How do you hold on to a protein surface that is mostly loops? The site in question offers glycine backbone, prolines, a tryptophan and several positively charged arginines, so a binder has to deal with polar, greasy and charged groups all at once. It belongs to the proteinase inhibitor I42 chagasin domain-containing protein from Luteipulveratus.

Here is the target's sequence: MHHVMESPRPGQQIDLSVEDSLEIRLSHPSGTGYRWSADRVPSCVVLRRADAELGPTKSPVRTPGQARTSVIELMATEPGDGELRLALGRPWESEPAEVVDLMLTVR

And here is our starting design, a minibinder of 80 residues: SVPEEELMRIKVNLEDMVEEINLYVAAGDSRMARYHYRLLEQAVEEYIKQLSRSQRRFLVREQRKLTDNPEILAALDRMN

Every structure we discuss is a computed model, and every binding outcome is a prediction rather than a measurement.

The binder meets the target with two helices. At the start, helix 1 sets acidic side chains against the target's R35, R62 and R68, and touches its loops around G31 and P64. Helix 2 reaches the target's G31, T32, P91 and W92. Each round makes one edit to the best design so far.

We begin on helix 1 with E20→L, which ranks far worse. The glutamate lies against the target's S30, G31 and P64, and hydrogen bonds to S30 and the backbone of G65, linking two loops. Leucine's side chain cannot form such bonds, which may be the trouble, but its modeled position is too uncertain to interpret. We stay with the starting design.

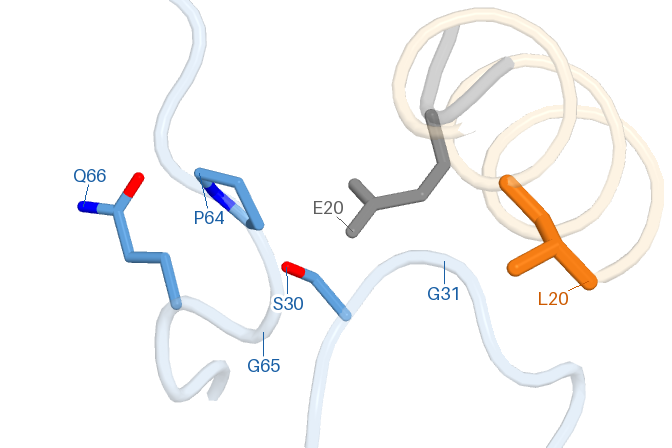
E20→L beside the target's S30, G31, P64 and G65, with the old side chain in gray, the new one in orange and target residues in blue. Each close-up shows one of several predicted models, with close polar atoms joined by dashes; the description keeps to bonds found in a majority of the models.

In round two, on helix 2, we have L39→Q, and computed binding goes down. The leucine rests on the target's T32, whose methyl group could suit a nonpolar neighbor better than an amide. That remains an inference, since the glutamine variant gives no reliable placement. Leucine stays.

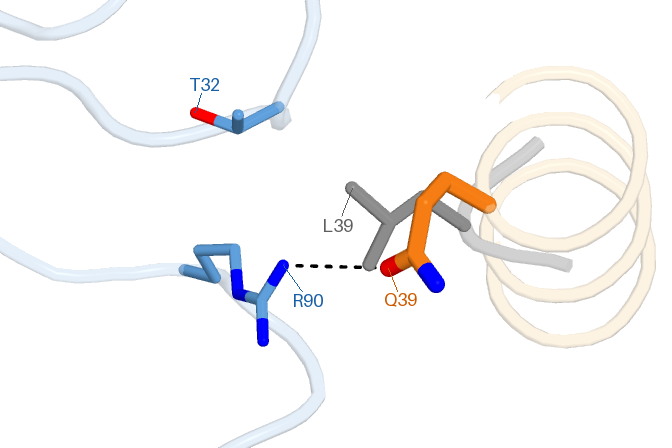
L39→Q, shown with the target's T32 and R90.

Round three is D16→E, on helix 1, and it is expected to enhance affinity greatly. The aspartate already leans on the target's R68 and forms a salt bridge with it. Glutamate keeps that pairing and adds a hydrogen bond to the target's H28, while the binder's Y47 comes into contact with the target's P91. The charge is unchanged, so the likely benefit is the reach of an extra methylene, apparently enough to outweigh a close approach to the target's negatively charged E53. We carry E16 forward.

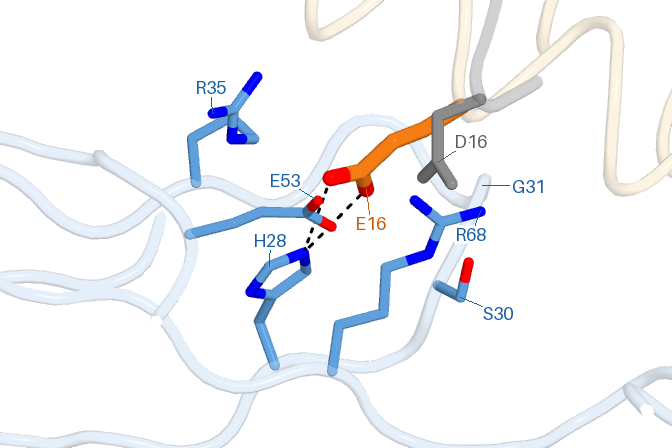
D16→E among the target's H28, R35, E53 and R68.

Next comes E20→T, which underperforms in silico. Threonine touches the target's G31 and P64, but lacks the glutamate's contact with S30 and its hydrogen bond to the G65 backbone, presumably because it is too short. Elsewhere, the binder's E16 loses its salt bridge with the target's R68. New contacts, from the binder's E6 to the target's R35 and from its E19 to the target's V61, evidently do not compensate, and we keep E20.

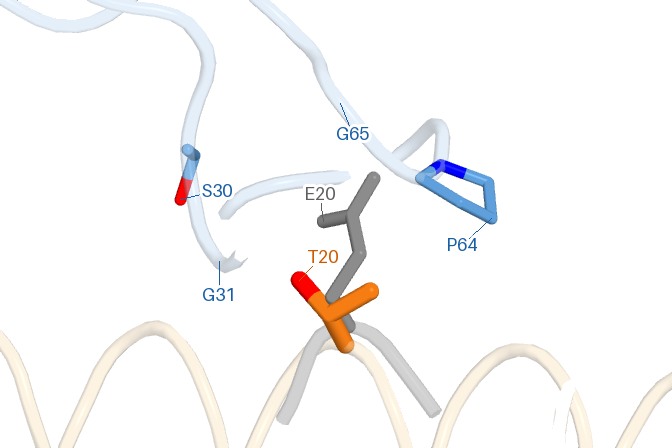
E20→T with the target's S30, G31, P64 and G65.

With H36→T, on helix 2, computed binding drops sharply. The histidine hydrogen bonds to the backbone of the target's G31, whereas threonine only grazes that residue. Glycine has no side chain to grip, so a polar partner has to reach the main chain itself. The imidazole ring seems to span a gap that threonine's hydroxyl cannot, and H36 is retained.

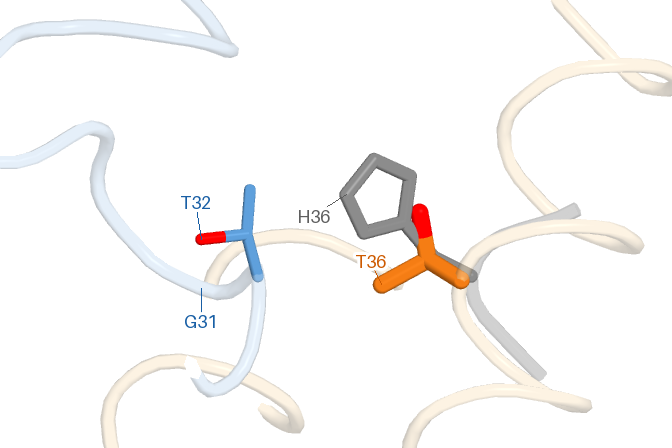
H36→T next to the target's G31 and T32.

Round six, E16→A, ranks far below the best design so far. Alanine removes the carboxylate that pairs with the target's R68 and hydrogen bonds to its H28. The model cannot place this variant with confidence, but losing those interactions is a plausible cause. Any relief from repulsion by the target's E53 appears too small to make up for it, so the edit is dropped.

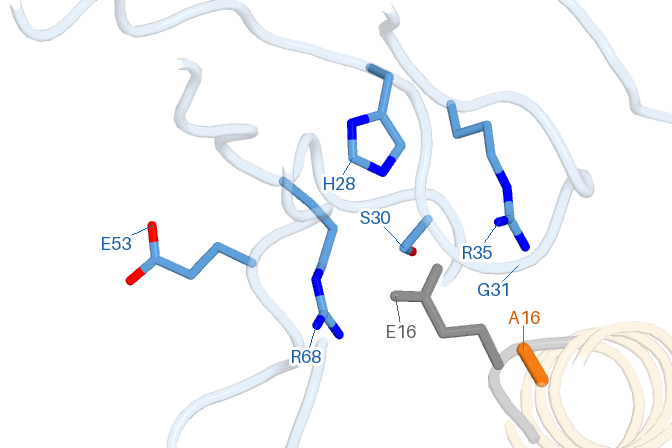
E16→A, with the target's H28, R35, E53 and R68 around it.

Now take E20→G, which is expected to reduce affinity. Glycine keeps no consistent contact with the target, giving up the glutamate's hold on the target's S30, G31 and G65, although the binder's L23 picks up the target's T63. Glycine is also a poor helix former, which may add to the cost. Glutamate remains.

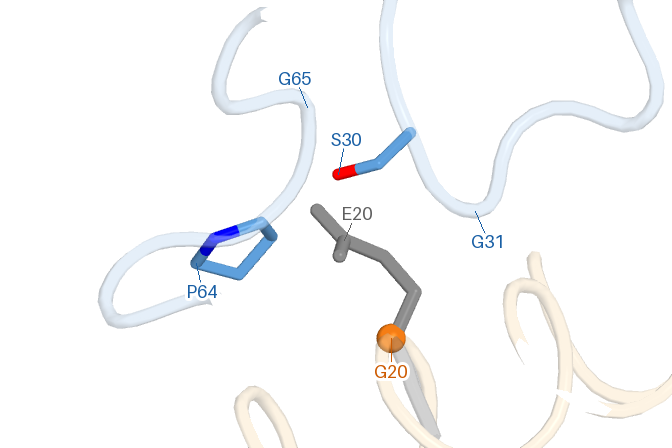
E20→G alongside the target's S30, G31, P64 and G65.

Round eight takes us to helix 2 for E46→D, and the design ranks worse. Glutamate lies against both P91 and W92 of the target, while aspartate touches only P91. The binder's Y47 also leaves that proline, though its Q42 gains a hydrogen bond to the target's W92. Neither acid forms a salt bridge here, so the cost probably comes from thinner packing against the two rings. We keep E46.

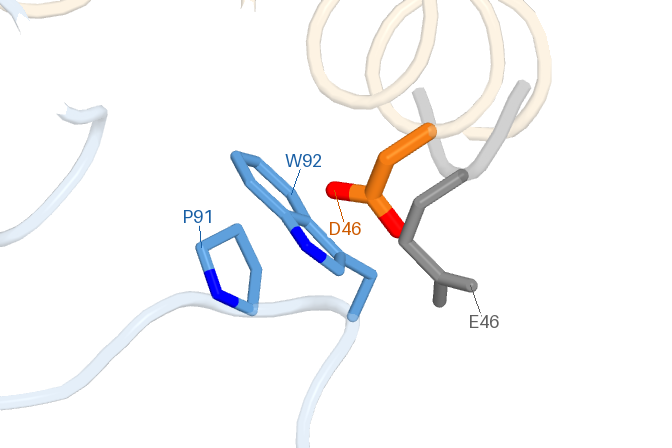
E46→D beside the target's P91 and W92.

Back on helix 1, L23→V underperforms in silico by a wide margin. Both side chains contact the target's R62 and P64, and the variant even adds salt bridges, from the binder's E6 to the target's R35 and from its E20 to the target's R62. The contacts do not explain this result. Valine is shorter and less comfortable in a helix because it branches next to the backbone, but that is only a possible reason. L23 stays.

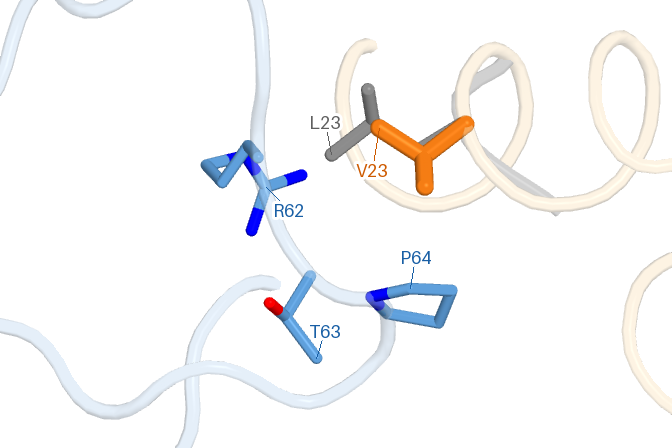
L23→V against the target's R62, T63 and P64.

In round ten the edit is Y47→L, on helix 2, and computed binding goes up. Tyrosine sits on the target's P91, and leucine sits on its W92 instead. On helix 1, the binder's I10 now meets both of those rings, and its N13 hydrogen bonds to the backbone of the target's G33. In exchange, the binder's Q42 comes away from the tryptophan and its E46 from the proline. One reading is that the smaller hydrophobic side chain lets both helices settle differently around this loop. L47 joins E16 in the best design so far.

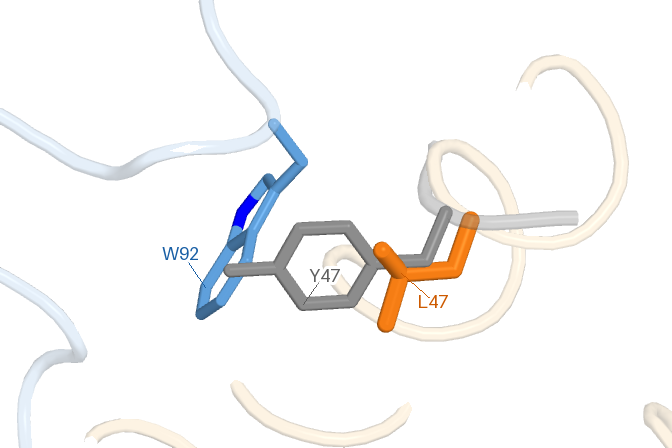
Y47→L near the target's W92, with the old binder laid onto the new pose.

Then comes E6→K, a charge reversal near the beginning of helix 1, and it outperforms the best design so far in silico. The glutamate pairs with the target's R35 in some earlier models, but by now it merely brushes the target's P91. Lysine lies against that proline and hydrogen bonds to its backbone, while the binder's V12 and N13 gain packing on the target's R35 and G33, respectively. Lysine plausibly fits because it offers a hydrocarbon stem to the ring and a hydrogen bond donor to the carbonyl. K6 is carried forward.

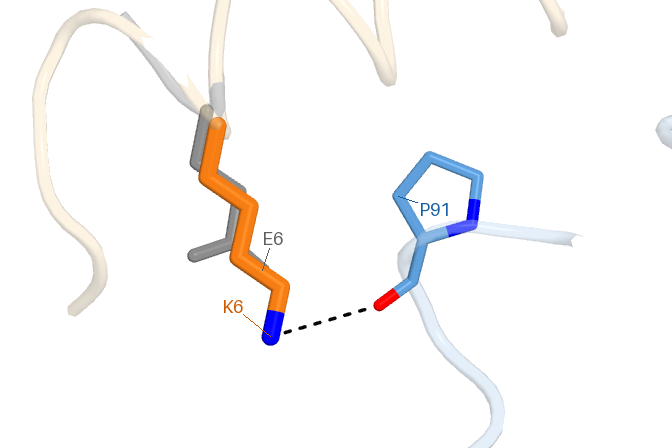
E6→K with the target's P91.

Round twelve, N13→E on helix 1, lowers computed binding. The asparagine nestles among the target's G33, R35, P91 and W92, hydrogen bonding to R35 and the G33 backbone. Glutamate keeps these neighbors and makes a salt bridge with R35, but the backbone bond disappears, as does packing by the binder's K6, V12 and L14. An amide can both donate and accept hydrogen bonds, while a carboxylate only accepts, and that versatility seems worth more here than a charge pair. We keep N13.

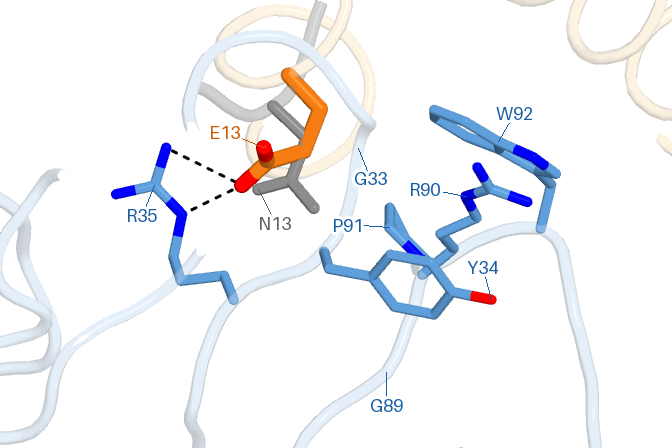
N13→E amid the target's G33, R35, P91 and W92.

For E20→W, the prediction is a large loss of affinity. Tryptophan spreads across the target's S30, G31, R62, T63 and P64, yet makes neither of the glutamate's hydrogen bonds, to S30 and the G65 backbone. Farther along the helix, the binder's K6 and V12 lose packing and its N13 loses the bond to the target's G33. The bulky ring may be nudging the helix out of position, a reminder that touching more of a target need not mean fitting it better. The edit is set aside.

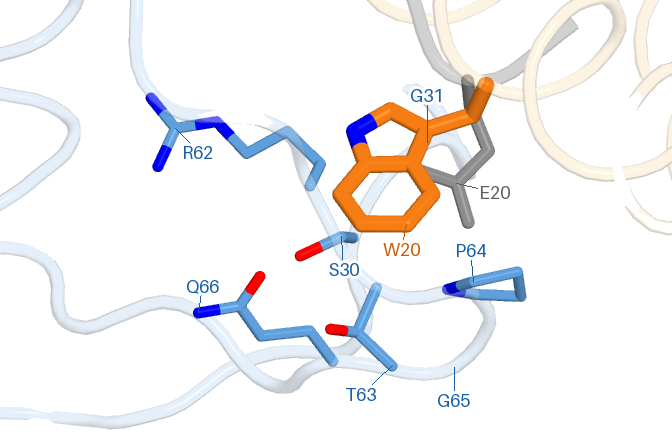
E20→W with the target's S30, G31, R62, P64 and G65.

Round fourteen is E46→S, and it ranks about the same. Serine preserves the glutamate's contact with the target's W92 and adds a hydrogen bond to that residue's backbone. So neither length nor negative charge appears essential in this design. The earlier aspartate loses contact with the tryptophan, which may be the difference, although it belongs to a different version of the binder. With no clear gain, E46 remains.

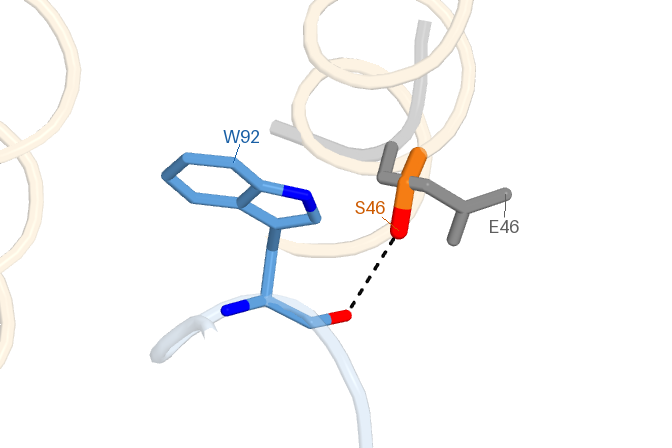
E46→S next to the target's W92.

With E16→D, we restore the starting residue, and the design ranks worse. In the best design so far, E16 forms salt bridges with the target's R35 and R68 and hydrogen bonds to its H28 and G31 backbone. Aspartate retains only the bridge to R35, and a new contact between the binder's E20 and the target's P64 does not make up the difference. Again, reach appears to matter, and glutamate stays.

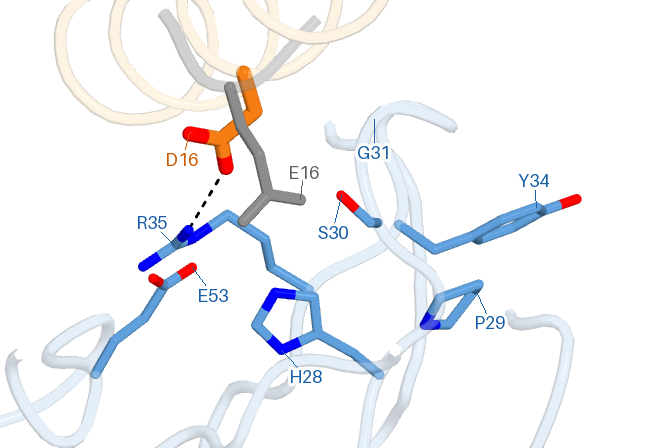
E16→D near the target's H28, G31, R35 and E53.

At the same position, E16→N is expected to reduce affinity. Asparagine has aspartate's length without its charge, and it only skims the target's G31, R35 and E53. The binder's R9 gains a salt bridge with the target's D51, but its V12 and L14 lose contact with the target's R35 and W92, respectively. Losing the glutamate's polar network is the likeliest explanation, and we keep E16.

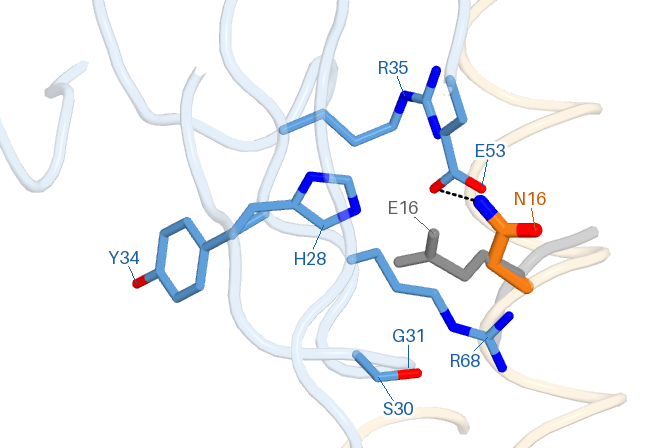
E16→N with the target's H28, G31, R35, E53 and R68.

The best design overall therefore carries D16→E, Y47→L and E6→K. It ranks far better than the start, and its interface is predicted with confidence.

Its sequence is: SVPEEKLMRIKVNLEEMVEEINLYVAAGDSRMARYHYRLLEQAVEELIKQLSRSQRRFLVREQRKLTDNPEILAALDRMN

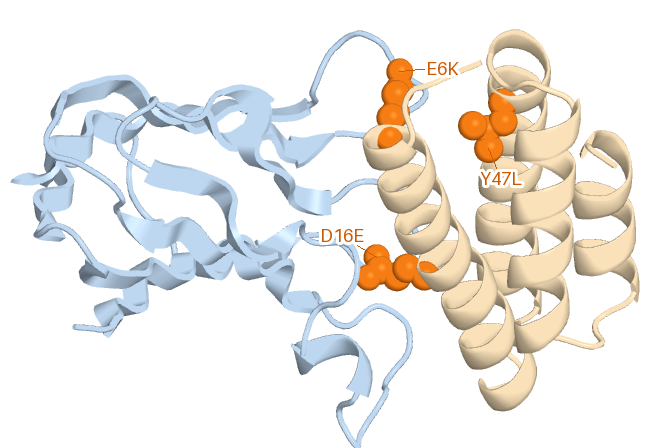
The whole final complex, with the target in pale blue, the binder in pale orange and the side chains that differ from the start as orange spheres.

So what does this target want from a binder? The predictions favor polar side chains with the right reach and bonding pattern. At binder position 16, that means glutamate, which reaches the target's H28, G31, R35 and R68. At position 20 it means glutamate again, linking the target's S30 to its G65 backbone. Lysine at 6, asparagine at 13 and histidine at 36 each bond to the target's main chain, at P91, G33 and G31, respectively.

Around these, the predictions favor leucines: at binder position 23 against the target's R62 and P64, at 39 against its T32, and at 47 against its W92. The binder's I10, L14, M17 and A43 also surround that tryptophan, though no edit tests them. Binder position 46 accepts glutamate or serine, both of which stay in touch with it.

The predictions count against shortening the binder's side chains at 16, 23 and 36, and against glutamate at 13, glutamine at 39 or aspartate at 46. At position 20, small replacements rank worse and large hydrophobic ones far worse. And although this site is rich in arginine, the models suggest caution about trading a well-placed backbone hydrogen bond for another salt bridge.